# Designing a minibinder against ribosomal protein uL24

The target is large ribosomal subunit protein uL24, or possibly one domain of it, from an unclassified Candidatus Hydrogenedentes bacterium. The site spans strands and loops, with hydrophobic side chains flanked by basic ones.

Target sequence: MYIRKKDIVVVTRGRYKGRRGRVLEVYTKKNTLLVEGVNIRKHHTKPGRKSQSGGIIEREAPIHISNVMGWCANVNAPSKILMKKLSDGSRVRIWKVTGETVD

Starting binder, 67 residues: GEEEEEELEAQKKIFERLAKRGSREELLEYVEIAIEVYRDAEEYERALRLFELALEVIEELRKKEKQ

Predicted complex (target, then binder):
């Protein structure tokens, strides 16, 4: 929703509850995102031009956005992110817990 | 250290603000998540201190609202 690439988030449900990480990608159509260090899965790669034998790689798998919340590092607290419309018509994201801008 | 004490004080102020503006359920949700962050980082003493701070905030607000 208002979570964007490069934000720091915290997982709020499931096996990774309490894990913090930077958002690597946001998939808006599926309401999922990749979080650095969260939901790591192993994949067997197929042989290709650069790798003759293949191998095992580990990558983040998508998690649903409902399972994360913004992490406000300035106060070390979870927070929802809200949209605030400025007087000049521009929009900024703010932390609900502090009222300060996210960026 | 001093950095940890400043961090806890800032969190206490946030919890006090949440308790005054929002429902106690919202405060408890934020507290639970913050505690899980410290538990995930294996900072169990900080998790305990945060829990104690949250209880203190809730109890102080209960006393004031009874008046």
């Amino acid at each position: 929703m208002y979570i964007r690439k490069k934000d720091i988030v915290v997982v709020t449900r499931g096996r990774y509850k309490g894990r913090r990480g930077r958002v690597l990608e946001v998939y808006t159509k599926k309401n999922t995102l990749l979080v650095e260090g969260v939901n790591i899965r192993k994949h067997h790669t197929k042989p290709g031009r650069k790798s003759q034998s293949g191998g095992i790689i580990e990558r983040e798998a998508p998690i649903h956005i409902s399972n994360v919340m913004g992490w406000c590092a300035n106060v070390n607290a979870p927070s929802k992110i809200l949209m605030k419309k400025l007087s000049d018509g521009s929009r900024v994201r703010i932390w609900k817990v502090t009222g300060e801008t996210v960026d | 250290g001093e950095e940890e004490e400043e961090e806890l004080e800032a969190q206490k102020k946030i919890f006090e603000r949440l308790a005054k503006r929002g429902s106690r359920e919202e405060l408890l949700e934020y507290v639970e998540i913050a505690i899980e962050v410290y538990r995930d980082a294996e900072e169990y003493e900080r998790a305990l201190r945060l829990f104690e701070l949250a209880l203190e905030v809730i109890e102080e607000l209960r006393k004031k609202e009874k008046q």

All structures and binding outcomes here are computed, not measured. Each variant is made from and compared with the template, the best design so far. Residues belong to the binder unless identified as the target's.

## The contact faces of helices 1 and 2

Arg17 hydrogen-bonds to the backbone of target Val97, Ile33 lies against target Val10, Thr12, Met69 and Pro78, and Glu36 meets target Lys17. Does Arg17Val/Ile33Tyr/Glu36Asn help the binder attach?

Result: No, predicted attachment is weaker. No reliable pose emerges, perhaps because tyrosine crowds the space isoleucine fills.

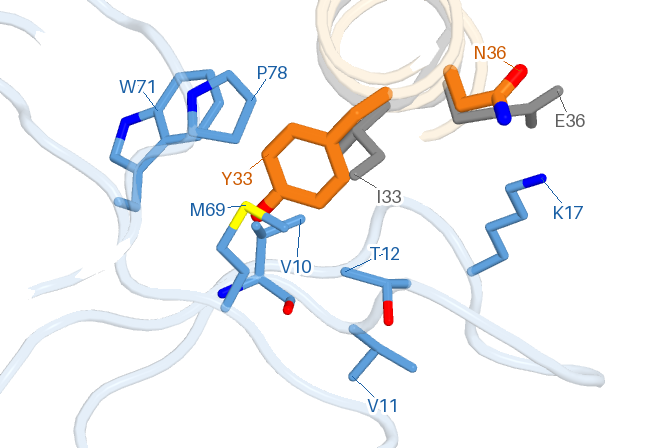
Ile33Tyr/Glu36Asn overlaid on the template pose near target Val10, Thr12 and Lys17, with old side chains gray, new ones orange and target residues blue. In every panel, a dashed line is a polar contact in that particular model; the text follows the consensus of the predictions, so the two can differ.

Ala34 grazes target Trp71 and Pro78, Ile35 has no steady contact, and Val37 rests on target Val10, Gly18, Arg20 and Trp71. Would you expect Ala34Thr/Ile35Val/Val37Ala to destabilise the complex?

Result: No, predicted stability stays about the same. Ala37 loses target Val10 and Gly18, but a hydrogen bond from its backbone to target Arg20 may compensate.

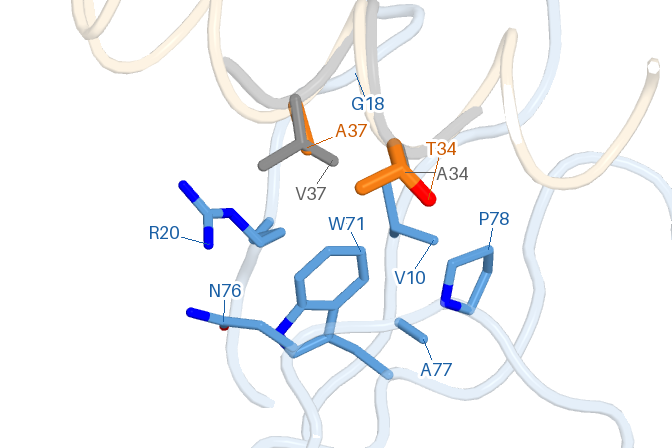
Ala34Thr/Val37Ala beside target Arg20, Trp71 and Pro78.

Glu7 hydrogen-bonds to target Asn76, Leu18 touches target Val97, and Tyr30 covers target Met69, Pro78, Ser79 and Val97. What does Glu7Pro/Leu18Val/Tyr30Ala do to binding?

Result: Reduced predicted binding. The binder's placement becomes uncertain. Proline may disturb helix 1, while alanine removes a broad aromatic surface.

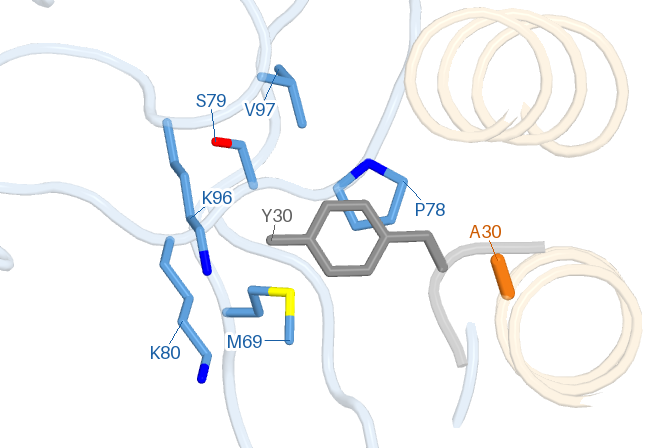
Tyr30Ala overlaid on the template pose near target Met69, Pro78 and Val97.

Ile14 contacts target Val75 and Val97, Arg21 brushes target Lys96, and Val37 sits against target Val10 and Trp71. Is Ile14Phe/Arg21Asn/Val37Asn enhancing, neutral or detrimental?

Result: Detrimental to predicted affinity. No convincing complex forms. A bulky ring at 14 and a polar amide at 37 may suit these hydrophobic contacts poorly.

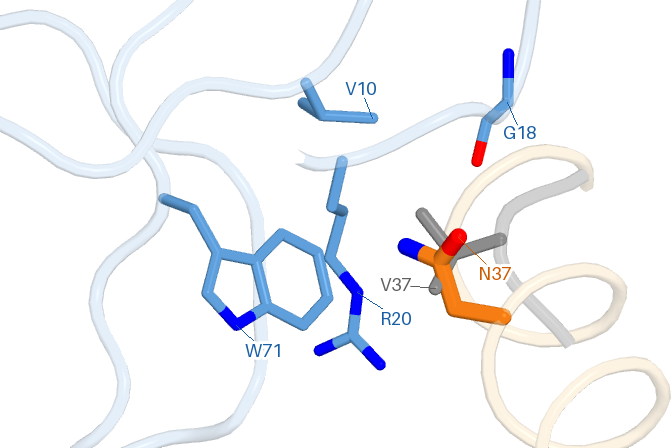
Val37Asn among target Val10, Gly18, Arg20 and Trp71.

Arg17 bonds to the backbone of target Val97, Ala34 skims target Trp71 and Pro78, and Asp40 forms a salt bridge with target Arg19. How does Arg17Ile/Ala34Ile/Asp40Gln affect engagement?

Result: Little change is predicted. Ile34 meets target Ala77 and Pro78, and Gln40 hydrogen-bonds to target Arg19 and the backbone of target Lys17. These gains may offset losing the salt bridge and Arg17's bond.

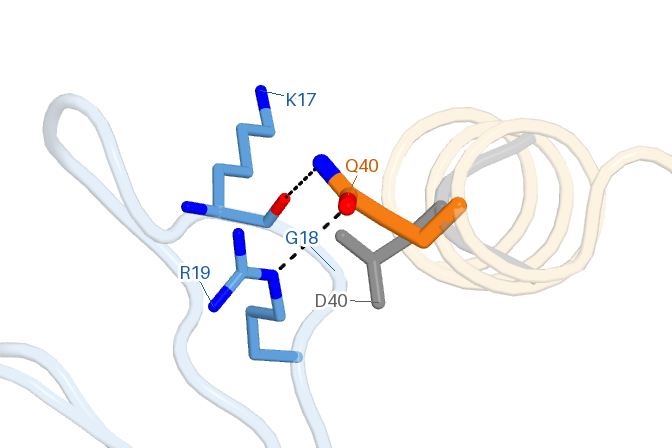
Asp40Gln beside target Lys17, Gly18 and Arg19.

Ile33 covers the patch around target Val10, while Tyr38 only brushes target Asn76. Does Ile33Tyr/Tyr38Ser give a stronger binder, a weaker one or no change?

Result: A weaker predicted binder. Its pose is unresolved. This second setback with Tyr33 suggests crowding, although losing Tyr38 may contribute.

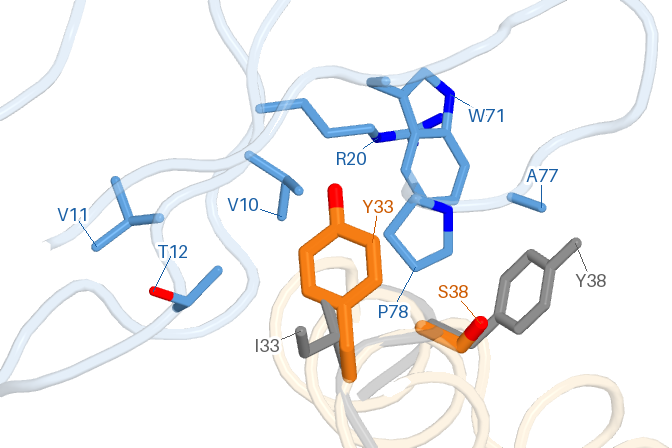
Ile33Tyr/Tyr38Ser overlaid on the template pose near target Val10, Trp71 and Pro78.

Tyr30 and Ile33, a turn apart on helix 2, share target Met69 and Pro78. Does Tyr30Val/Ile33His improve attachment?

Result: No, the binder is predicted to attach less well. It finds no clear pose, plausibly because valine covers less surface and histidine brings polarity to a largely hydrophobic patch.

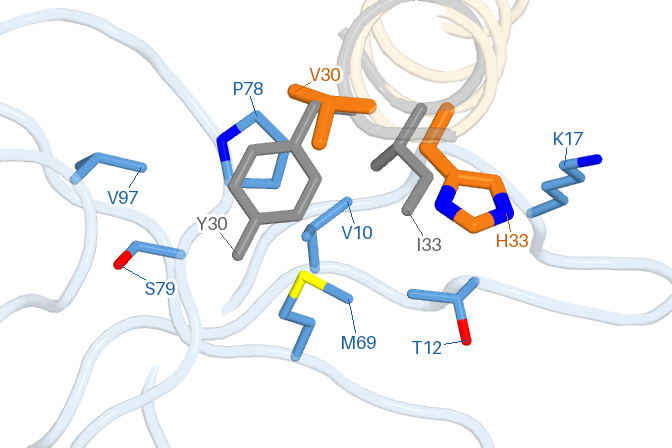
Tyr30Val/Ile33His overlaid on the template pose near target Val10, Met69 and Pro78.

Ile14 leans on target Val75 and Val97, and Tyr38 grazes target Asn76. Would Ile14Tyr/Tyr38Asn destabilise the complex?

Result: Yes, destabilisation is predicted. No dependable pose remains. As with phenylalanine, a ring at 14 may be too large beside the target's valines.

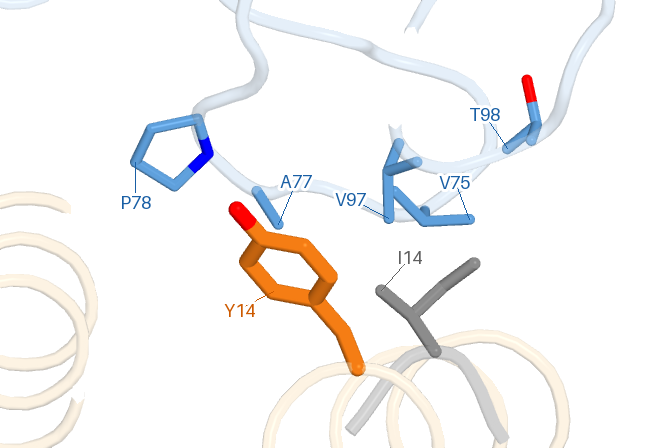
Ile14Tyr near target Val75, Pro78 and Val97.

Val37 contacts target Val10, Gly18, Arg20 and Trp71, while Lys63 on helix 3 has no steady partner. What is the binding consequence of Val37Ala/Lys63Arg?

Result: Greatly enhanced predicted binding, and this becomes the template. Ala37's backbone hydrogen-bonds to target Arg20, and Tyr38 settles against target Trp71 and Asn76. The smaller side chain may let helix 2 sit closer, though the earlier Ala37 variant was neutral, so its companions appear to matter.

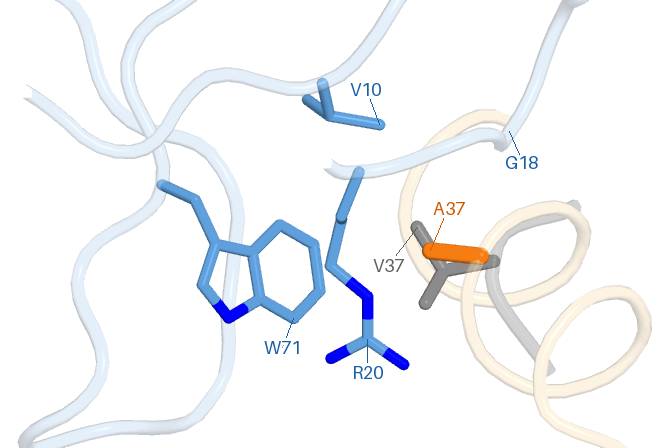
Val37Ala among target Val10, Gly18, Arg20 and Trp71.

Ile33 now touches target Val10, Thr12 and Pro78, and Ala41 just reaches target Arg20. How would you classify the effect of Ile33Met/Ala41Thr on affinity?

Result: Predicted to be strongly detrimental. The binder cannot be placed reliably. Methionine is also hydrophobic, so isoleucine's branched shape may matter, or Thr41 may interfere.

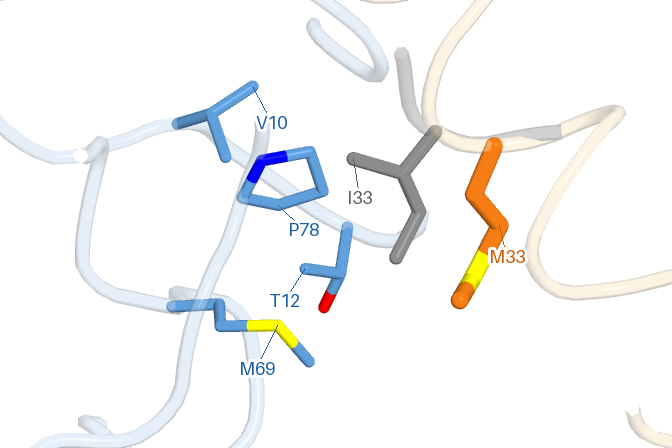
Ile33Met overlaid on the template pose near target Val10, Thr12 and Pro78.

## Helix 1 and the target's loops

Ile14 spans target Val75 and Val97, while Ala41 grazes target Arg20. What do you predict for engagement after Ile14Thr/Ala41Lys?

Result: Weaker engagement is predicted. Thr14 keeps target Val97 but loses target Val75, and Lys41 gains nothing. Threonine is probably too small and polar to span both valines.

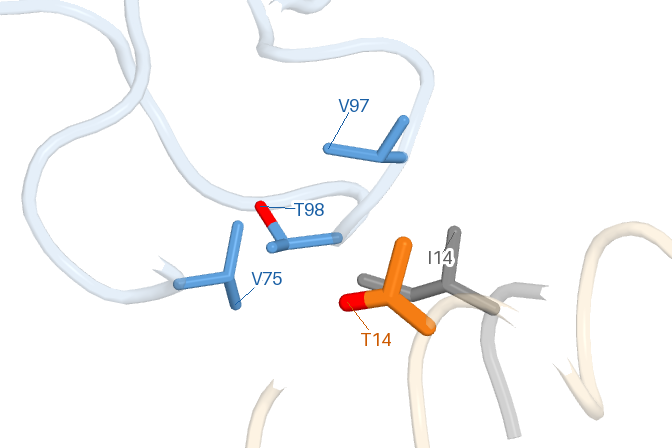
Ile14Thr beside target Val75, Val97 and Thr98.

Glu7 rests on target Asn76, Lys12 has no steady partner, and Arg17 bonds to the backbone of target Val97. Is Glu7Gln/Lys12Arg/Arg17Lys stronger, weaker or unchanged?

Result: Essentially unchanged predicted binding. Gln7 only skims target Ala73, Asn74 and Asn76, and neither Arg12 nor Lys17 holds a contact. The lost interactions therefore seem dispensable.

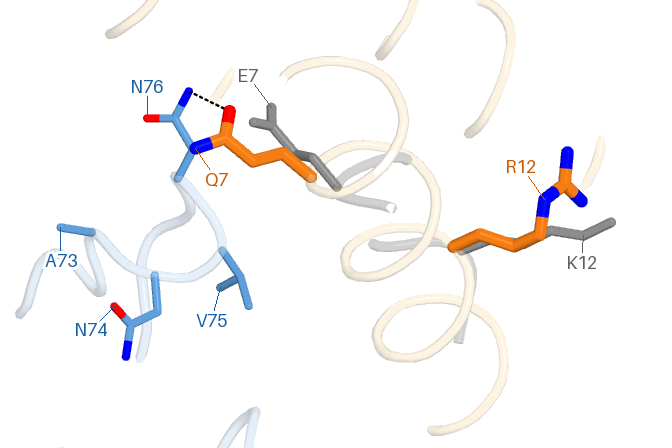
Glu7Gln/Lys12Arg with target Ala73, Asn74, Val75 and Asn76.

## Helix 2 and its surroundings

Glu25 lacks a steady contact, Ala34 brushes target Trp71 and Pro78, and Glu36 lies along target Lys17. Does the binder attach better after Glu25Lys/Ala34Thr/Glu36Arg?

Result: Yes, predicted attachment is far better, and this becomes the template. Thr34 fits against target Ala77 and Pro78, Tyr30 hydrogen-bonds to that proline's backbone, and Ala10 reaches target Val75. This seating may outweigh Arg36's like charge beside target Lys17, Glu26's lost salt bridge to target Lys96, and Tyr30's departure from target Met69 and Val97. No single mutation can take the credit.

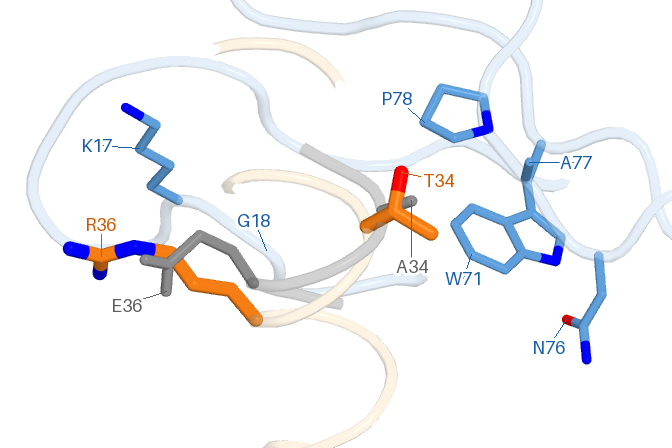
Ala34Thr/Glu36Arg beside target Lys17, Ala77 and Pro78.

Ala37 nestles against target Arg20 and Trp71, and Arg46 on helix 3 grazes target Asn76. Would you expect Ala37Tyr/Arg46Asn to destabilise the complex?

Result: Yes, severe destabilisation is predicted. No credible pose survives, probably because tyrosine cannot fit where the helix approaches the target so closely.

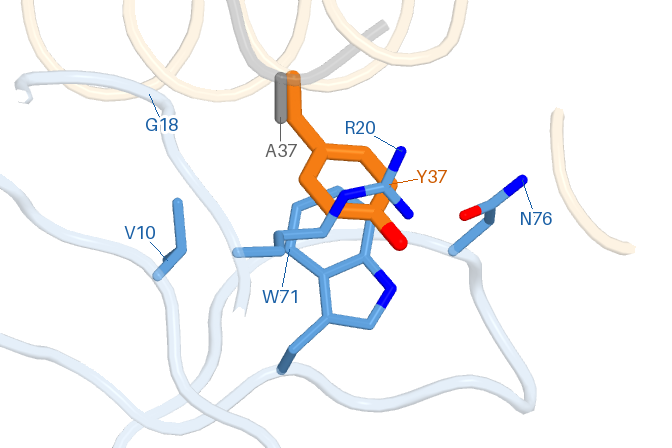
Ala37Tyr overlaid on the template pose near target Val10, Arg20 and Trp71.

The binder's Glu6 and Lys20 make no steady contacts, while Asp40 pairs with target Arg19. How would you summarise binding after Glu6Arg/Lys20Arg/Asp40Glu?

Result: Greatly reduced predicted binding. Glu40 keeps the salt bridge and neither new arginine engages, yet Ile14 loses target Val75 and Thr34 loses target Ala77. Contacts at the mutated positions do not explain the drop.

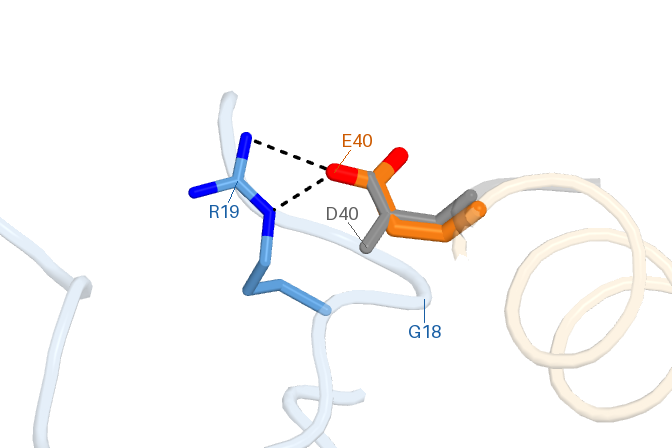
Asp40Glu beside target Gly18 and Arg19.

Glu32 and Asp40 form salt bridges with target Lys17 and Arg19, respectively. Is Glu32Asp/Asp40Glu enhancing, neutral or detrimental?

Result: Neutral for predicted affinity. Both bridges persist, and Glu29 adds another to target Lys17. These flexible partners seem to accept either acid, so Glu40 alone is unlikely to explain the previous drop.

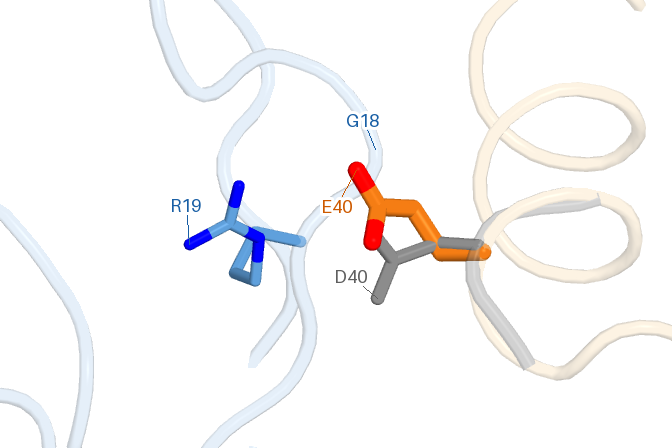
Asp40Glu with target Gly18 and Arg19.

Thr34 sits on target Ala77 and Pro78, and Arg36 lies against target Lys17. What happens to engagement with Thr34Val/Arg36Tyr?

Result: Much weaker engagement is predicted. Tyr36 retains target Lys17, but Val34 trades target Ala77 for target Trp71, which Tyr38 loses. Ala10 and Gln11 also release target Val75, suggesting a less favorable seating of both helices.

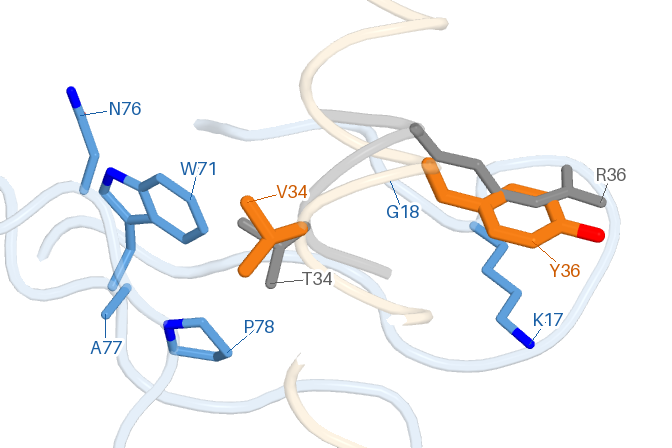
Thr34Val/Arg36Tyr near target Lys17, Trp71, Ala77 and Pro78.

Tyr30 covers target Ala77 and Pro78 and bonds to the latter's backbone, while Arg46 brushes target Asn76. Where does Tyr30Met/Arg46Leu belong: stronger, weaker or unchanged?

Result: A far weaker predicted binder. Met30 touches target Met69 and Pro78, Leu46 holds no contact, and Glu7, Ala10 and Thr34 each lose packing. Removing tyrosine's ring and hydrogen bond may loosen the wider interface.

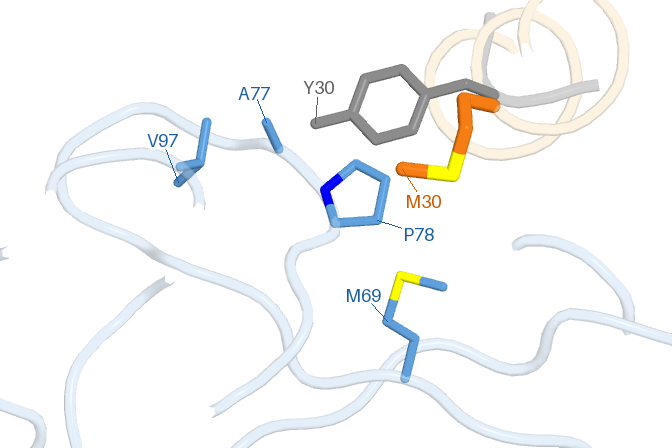
Tyr30Met among target Met69, Ala77, Pro78 and Val97.

## The whole interface

The best design carries Glu25Lys/Ala34Thr/Glu36Arg/Val37Ala/Lys63Arg. It is predicted to bind far better than the start, with a confidently modelled interface.

Final sequence: GEEEEEELEAQKKIFERLAKRGSRKELLEYVEITIRAYRDAEEYERALRLFELALEVIEELRRKEKQ

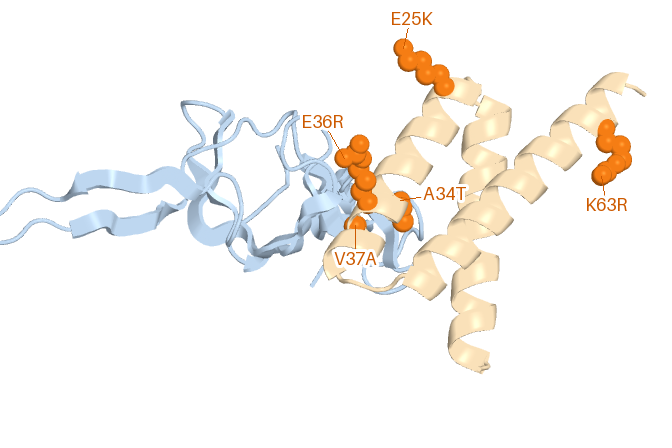
The final complex, with the target pale blue, the binder pale orange and side chains changed from the start as orange spheres.

The predictions favor a closely seated helix 2. That means tyrosine at 30 and threonine at 34 against target Ala77 and Pro78, branched isoleucine at 33 against target Val10 and Thr12, small alanine at 37 beside target Arg20, and tyrosine at 38 against target Trp71 and Asn76. On helix 1, they favor isoleucine at 14 spanning target Val75 and Val97, supported by Ala10 and Gln11.

The edges appear more tolerant. Either acid at 32 and 40 can pair with target Lys17 and Arg19, and arginine is accepted at 36 despite the nearby positive charge.

Because mutations always came in groups, each preference is an inference. The predictions argue against bulk at 37, rings or polar side chains at 14 and 33, methionine at 33, and giving up either interface tyrosine.